The starting design is a 64-residue minibinder with three helices that meet its target, bacterial glutaredoxin 2.

Target sequence: MGSTFLILYSKPGCHLCEGLQEKLTQVNQPKFILEIRDITTREDWFAVYQYEIPVLCQKLQDREKPLPRLSPRASVKQLEQMLQKYLI

Starting binder: MEVKFDFDKMSDKELAKKAMHYFEEAYDNPELEKALEKYFKENIEKVKKNKILYRRYKDYFLPD

Backbone model:
């Protein structure tokens, strides 16, 4: 299996973003590499994501696949289950 | 905590921005989260008219 790459679109001071990022650090399986993208540093990211963050995507060679959003109260186990179900 | 959206006077962008602020505050406030869920359920027909609001509602309260 090749490496799995995730992108988290975020910004400083976003509590929902920080919560998801913290849960992602606790995921044991599946394994992945996480790239954090601060939408305030790129106008194209800001235009798309400013009202949507946090947005978690799987980075594929030719596209970014958005993953399902979870409740802020979702457990790490629920996050693991979502990743196991939806990662390609 | 009182949740209120002025659906008649607020644009779609204003509603989306206000929803984001409520969800940010609700992260540390379970009572606000419950109030937000109740409010969205009670106003579901108006919420459905706003693509971003409805998606946030579904993502946070109706996960599949």
């Amino acid at each position: 299996m090749g490496s799995t790459f995730l992108i988290l679109y975020s910004k400083p001071g976003c509590h929902l973003c920080e919560g998801l990022q913290e849960k992602l650090t606790q995921v044991n399986q599946p394994k992945f590499i996480l790239e954090i993208r601060d939408i305030t540093t790129r106008e194209d990211w800001f235009a798309v994501y400013q009202y949507e963050i946090p947005v978690l995507c799987q980075k594929l060679q030719d596209r970014e696949k958005p993953l399902p959003r979870l409740s802020p109260r979702a457990s790490v186990k629920q996050l693991e289950q979502m990743l196991q179900k939806y990662l390609i | 905590m009182e949740v209120k959206f002025d659906f008649d006077k607020m644009s779609d962008k204003e509603l989306a921005k206000k929803a984001m602020h409520y969800f940010e505050e609700a992260y540390d406030n379970p009572e606000l989260e419950k109030a937000l869920e109740k409010y969205f359920k009670e106003n579901i027909e108006k919420v459905k008219k706003n693509k971003i609001l409805y998606r946030r509602y579904k993502d946070y309260f109706l996960p599949d």

The structures and binding effects described here are model predictions, and experiments might show something different.

On the binder's first helix, A16, K17 and M20 rest against target Y51. Binder E24 hydrogen-bonds to the backbone of target H15 and L16, while binder Y27 lies against both residues and target P72. From the second helix, E33 forms a salt bridge with target R73. The third helix pairs R55 with target E52 and D59 with target R69, and sets Y60 against the target's L70–P72 loop.

Each mutant is built on the best design so far, called the reference. Its edits carry forward only if it ranks higher.

## Mutant 1

Problem: What does D28W, in the first helix, do to the ranking?

Solution: It stays about level. Aspartate only grazes target H15, whereas tryptophan rests against it. Binder Y27 loses its own H15 contact, so one contact may simply replace another.

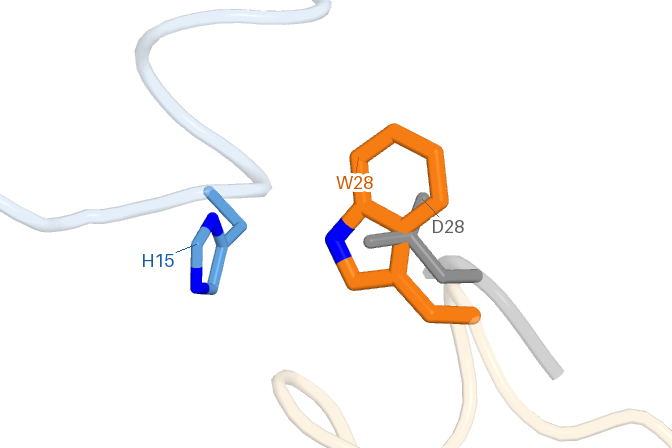
D28W beside target H15, with the old side chain gray, the new one orange and the target's residues blue. Throughout, dashed lines are the polar contacts of just the one model drawn; only those that persist from model to model count as bonds in the text.

## Mutant 2

Problem: How does P30E fare in the second helix?

Solution: It ranks about the same. Proline only brushes target R73, suggesting a peripheral role. The mutant has no reliable pose, so glutamate's contacts are unknown.

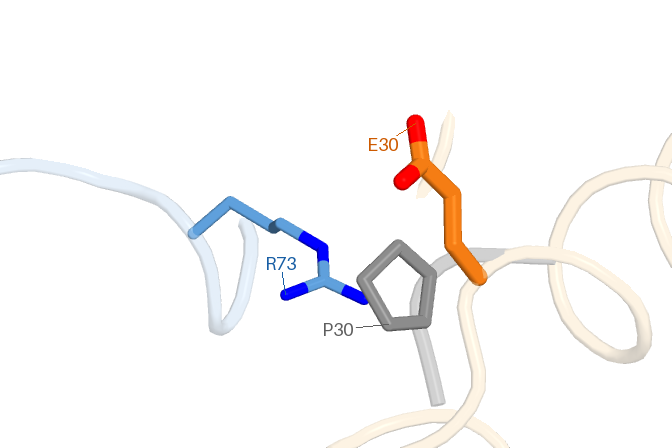
P30E near target R73.

## Mutant 3

Problem: E33D shortens an acidic side chain in the second helix. What follows?

Solution: The rank hardly moves. Glutamate forms a salt bridge with target R73. Aspartate keeps the charge, but its placement is too uncertain to tell whether the bridge survives.

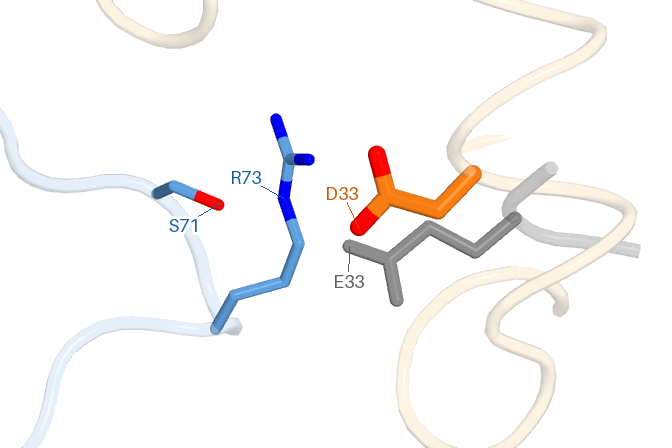
E33D with target S71 and R73.

## Mutant 4

Problem: Where does K13R/E24R, in the first helix, rank?

Solution: Lower. In the reference, K13 skims target Y51 and E24 bonds to the target's H15–L16 backbone. Arginine cannot accept those hydrogen bonds, a plausible cause, but the pose is uncertain and neither edit is tested alone.

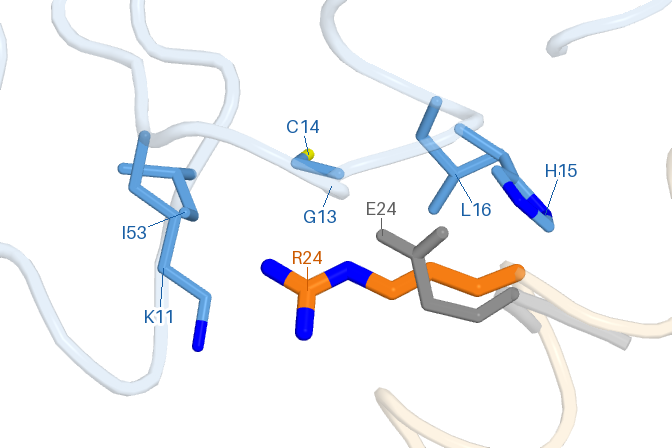
E24R overlaid on the earlier design's pose, near target C14, H15 and L16.

## Mutant 5

Problem: How does the shorter acid of E24D compare?

Solution: It ranks far higher and becomes the reference. Both acids touch target C14, H15 and L16 and make the same backbone bonds. Elsewhere, binder Y27 gains contact with target R73, and binder I52 replaces M20 against target Y51. Aspartate's shorter reach may let the binder settle more favorably.

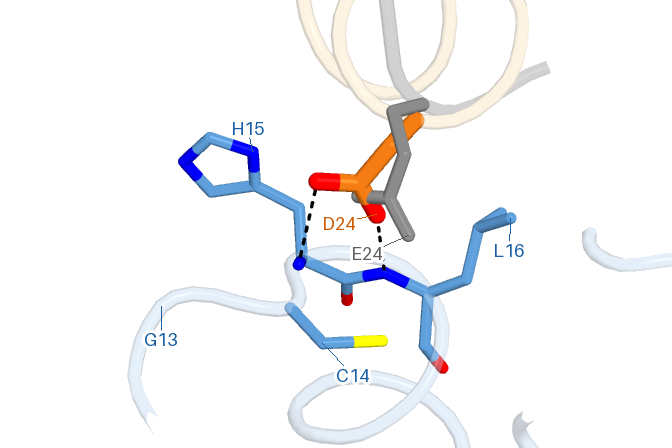
E24D beside target G13, C14, H15 and L16.

## Mutant 6

Problem: D24K reverses the charge at that position. What happens?

Solution: The mutant ranks far lower and has no dependable pose. Aspartate bonds to the backbone at the start of a target helix, where exposed NH groups generally welcome negative charge. Lysine probably forfeits that match.

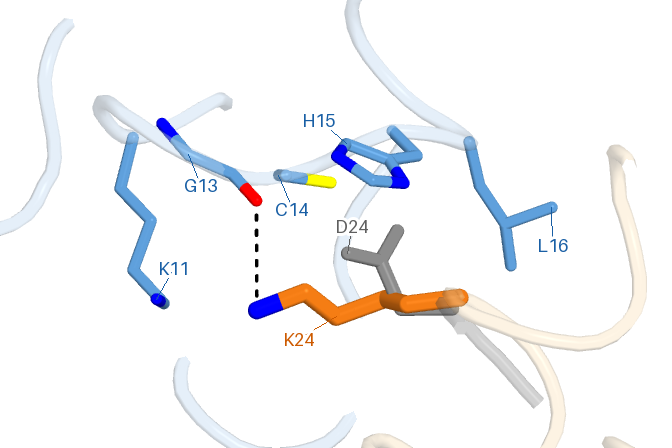
D24K near target K11, C14, H15 and L16.

## Mutant 7

Problem: What comes of A26W in the first helix?

Solution: A far lower rank. Alanine bonds to target R73 through its backbone. Tryptophan's bulk may disturb the local packing, though there is no trustworthy pose to confirm this.

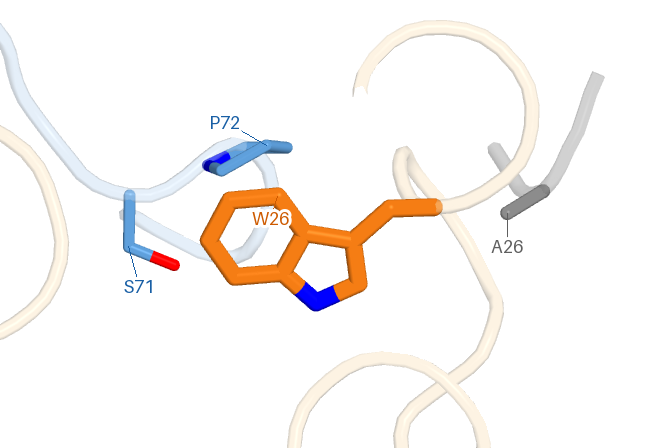
A26W with target S71 and P72.

## Mutant 8

Problem: Y27L trades a first-helix ring for a branched chain. How does it rank?

Solution: It ranks lower. Tyrosine spans target H15, L16, G19, P72 and R73. Leucine keeps the backbone bond to R73 but covers only H15 and L16. New contacts from binder Y60 to target R73 and binder P63 to target S71 apparently do not compensate.

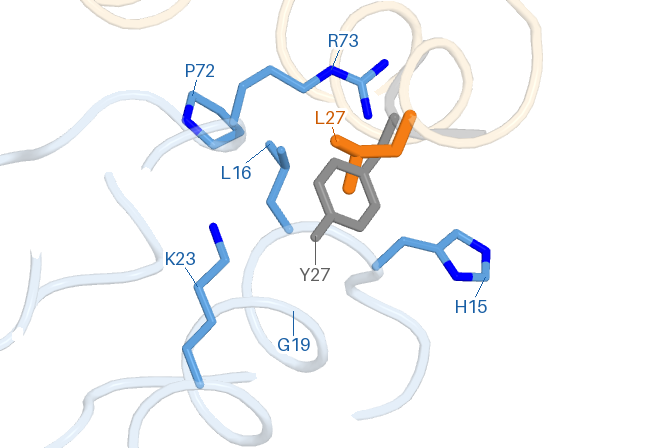
Y27L among target H15, L16, G19, P72 and R73.

## Mutant 9

Problem: Where does A26Q place the design?

Solution: Far lower than the reference. Without a reliable pose, the fate of the backbone bond to target R73 is unknown. Glutamine and tryptophan differ chemically but both outsize alanine, which suggests limited room.

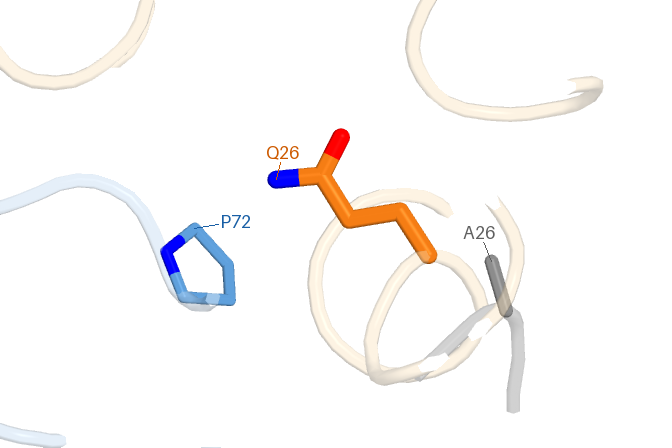
A26Q near target P72.

## Mutant 10

Problem: What is the effect of D64Q, at the binder's tail?

Solution: The mutant ranks higher, and the edit is kept. Aspartate has no lasting target contact, while glutamine lies against target L70 and S71. A longer, neutral side chain may settle more easily on this loop.

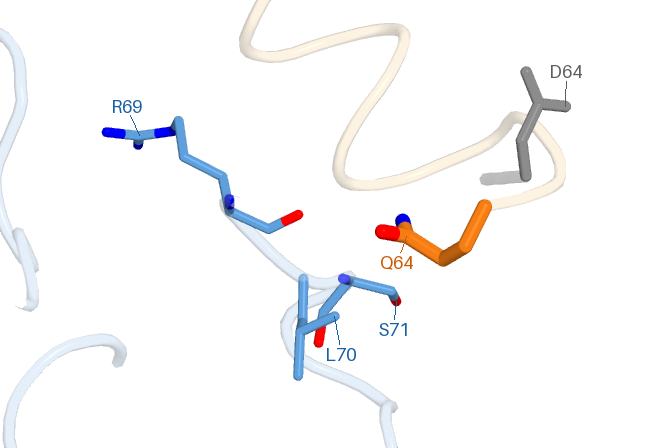
D64Q beside target R69, L70 and S71.

## Mutant 11

Problem: How does Y27V compare with the reference?

Solution: It comes out lower. Valine touches target H15 and L16 but loses G19, P72 and R73, including the backbone bond. Binder M20 regains target Y51, which seems insufficient to offset the shorter reach.

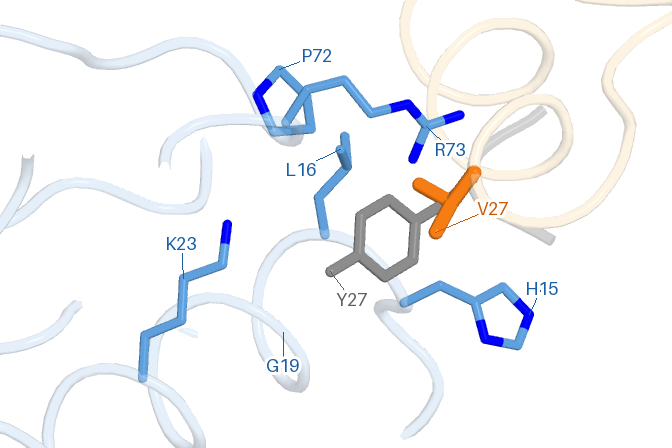
Y27V among target H15, L16, G19, P72 and R73.

## Mutant 12

Problem: I52E adds a charge to the third helix. What results?

Solution: The design ranks far lower. Isoleucine's contact with target Y51 disappears, and the new glutamate sits near the target's own E52. Lost hydrophobic packing and repulsion between the acids probably both contribute.

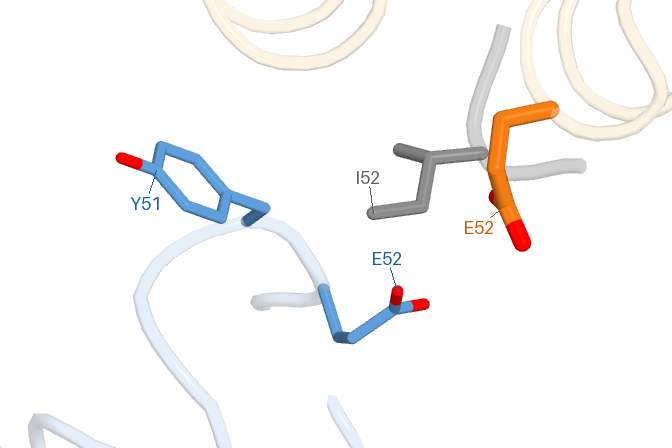
Binder I52E with target Y51 and E52.

## Mutant 13

Problem: How does M20F/D28N, in the first helix, fare?

Solution: It ranks higher, so both edits carry forward. Methionine touches target I53, and phenylalanine extends that contact to K11 and C14, although binder I52 leaves target Y51. Binder residue 28 grazes target H15 before and after. The ring's broader coverage is a plausible explanation, but neither edit can be credited alone.

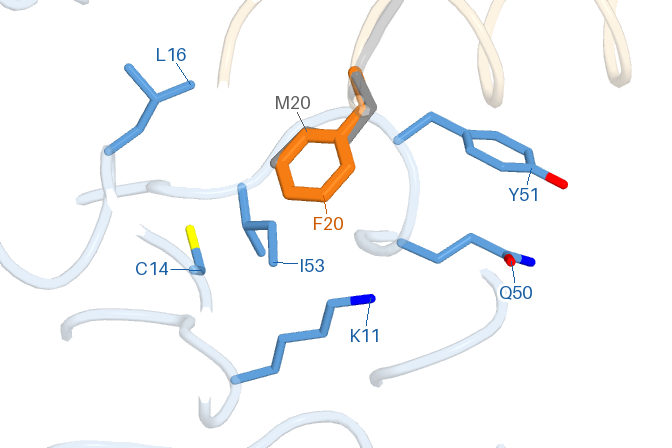
M20F near target K11, C14, Y51 and I53.

## Mutant 14

Problem: D24W/D59F puts aromatic rings in the first and third helices. Where does it rank?

Solution: Far lower, with no credible pose. Tryptophan cannot reproduce aspartate's bonds to the target's H15–L16 backbone, nor can phenylalanine form a salt bridge with target R69. Either loss could matter.

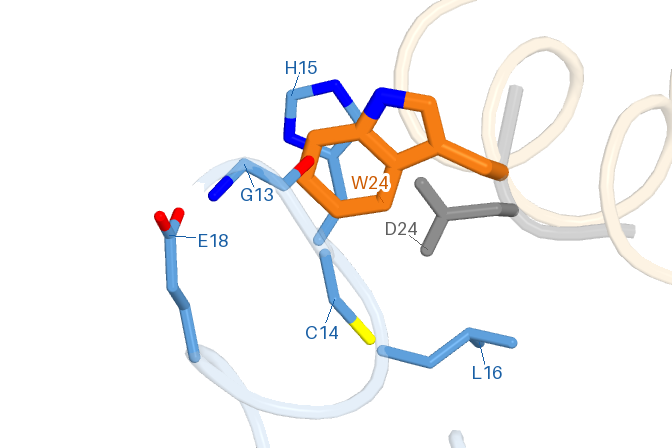
D24W overlaid on the earlier design's pose, beside target C14, H15 and L16.

## Mutant 15

Problem: What does Y60I do in the third helix?

Solution: It sends the rank far lower. Tyrosine rests on target P72, and isoleucine touches both S71 and P72, while binder Y27 stops packing against target R73. These modest changes do not readily explain so large a drop.

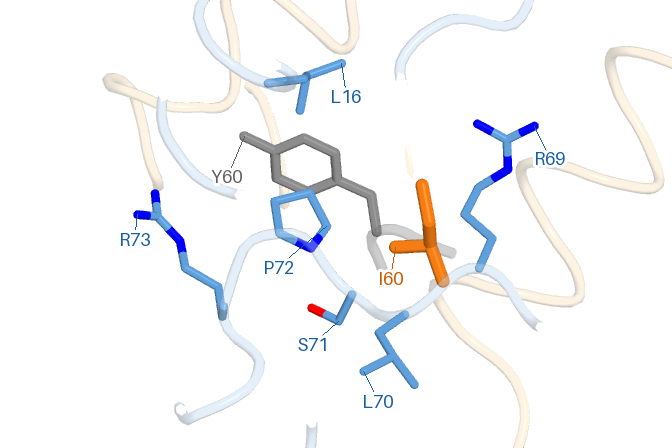
Y60I with target L16, S71, P72 and R73.

## Mutant 16

Problem: How does the design respond to A26E?

Solution: It ranks far lower. Alanine lightly touches target R73 in this reference, while glutamate finds no steady partner. Neighboring binder Y27 loses both its packing and its backbone bond with R73, suggesting that a larger residue disrupts the interface indirectly.

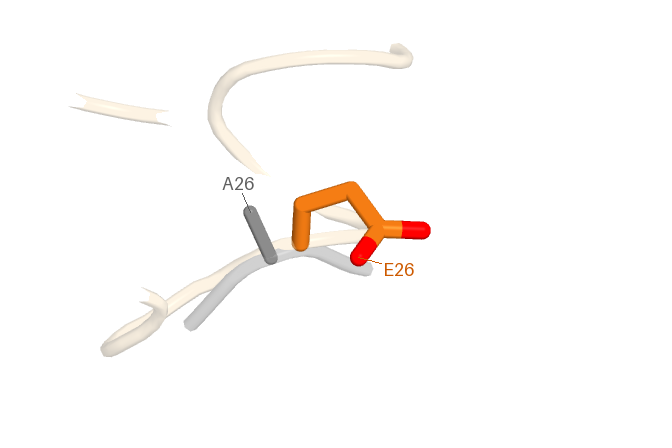
A26E on the binder, with no target residue close enough to draw.

## Mutant 17

Problem: What follows from R55N in the third helix?

Solution: A far lower rank. Arginine forms a salt bridge with target E52 and lies against target R69 despite their like charges. Asparagine holds neither. Binder D59 also loses its bridge to R69, and binder R56 its bond to the target Y51 backbone, so R55 may organize a wider network.

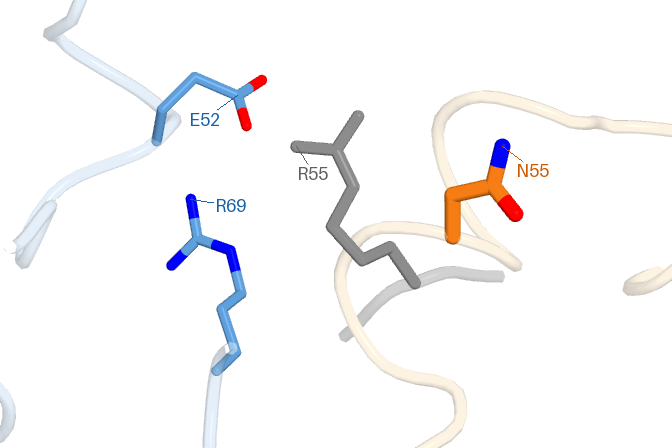
R55N with target E52 and R69.

## Mutant 18

Problem: Where does F20Y/Y27V land?

Solution: About level, so the reference stays. Binder residue 20 exchanges target K11 for Y51. Valine covers only target H15 and L16 but keeps the backbone bond to R73. New hydrogen bonds join binder D59 and Y60 to target S71, and Y60 to target R73. These may offset the cost seen earlier with Y27V, though that mutant has a different reference.

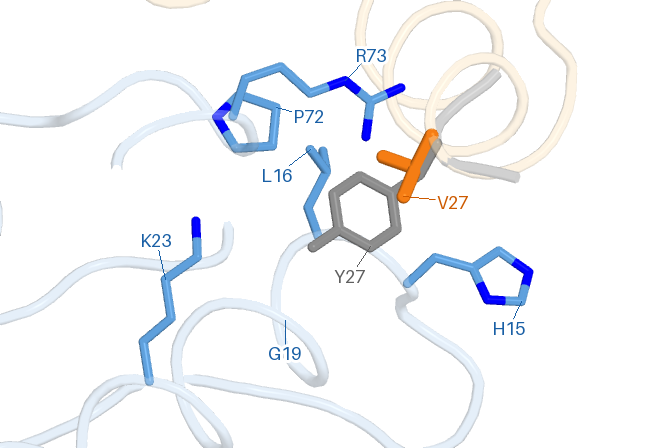
Y27V from the double mutant, among target H15, L16, P72 and R73.

## Mutant 19

Problem: How does Y27L fare on the present reference?

Solution: It again ranks lower. Leucine retains target H15 and L16 but gives up G19, P72 and R73, this time including the backbone bond. Binder D24 gains a hydrogen bond to target H15 and binder P63 meets target S71, apparently without making up the difference.

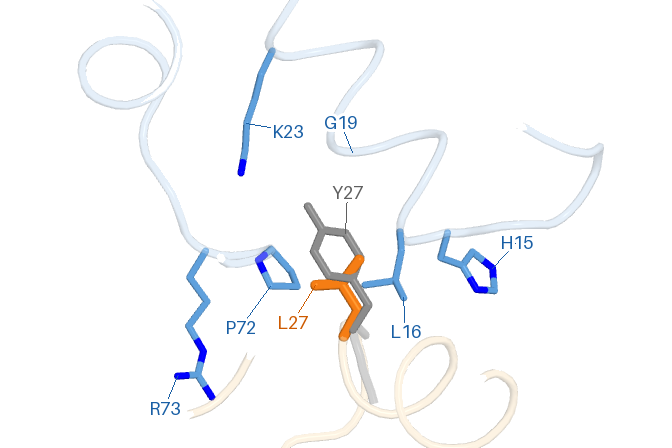
Y27L with target H15, L16, G19, P72 and R73.

## What this target wants

The best design is mutant 13, carrying M20F/E24D/D28N/D64Q. It ranks far higher than the start, and its interface is predicted with confidence.

Final binder: MEVKFDFDKMSDKELAKKAFHYFDEAYNNPELEKALEKYFKENIEKVKKNKILYRRYKDYFLPQ

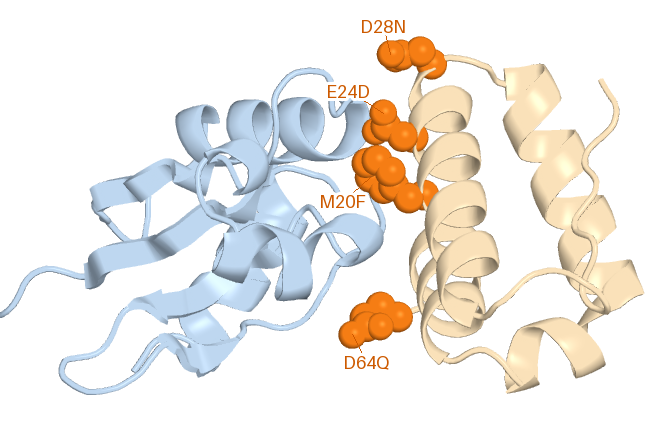
The whole final complex, with the target pale blue, the binder pale orange and the side chains of M20F/E24D/D28N/D64Q as orange spheres.

On the binder's first helix, the predictions favor a short acid at 24 to meet the target's H15–L16 backbone, and tyrosine at 27 to reach from those residues across to P72 and R73. Phenylalanine at 20, against target K11, C14 and I53, is favored together with asparagine at 28.

On the third helix, they favor arginine at 55 opposite target E52 and tyrosine at 60 against target P72. Binder R56 and D59 add polar contacts, though neither is edited alone. Glutamine is preferred to aspartate at 64, although its loop contact is not among those seen in the final interface.

For predicted binding, avoid positive or bulky residues at binder position 24, side chains larger than alanine at 26, and an acid at 52 facing the target's E52. Smaller aliphatic residues at 27 also rank lower when introduced alone.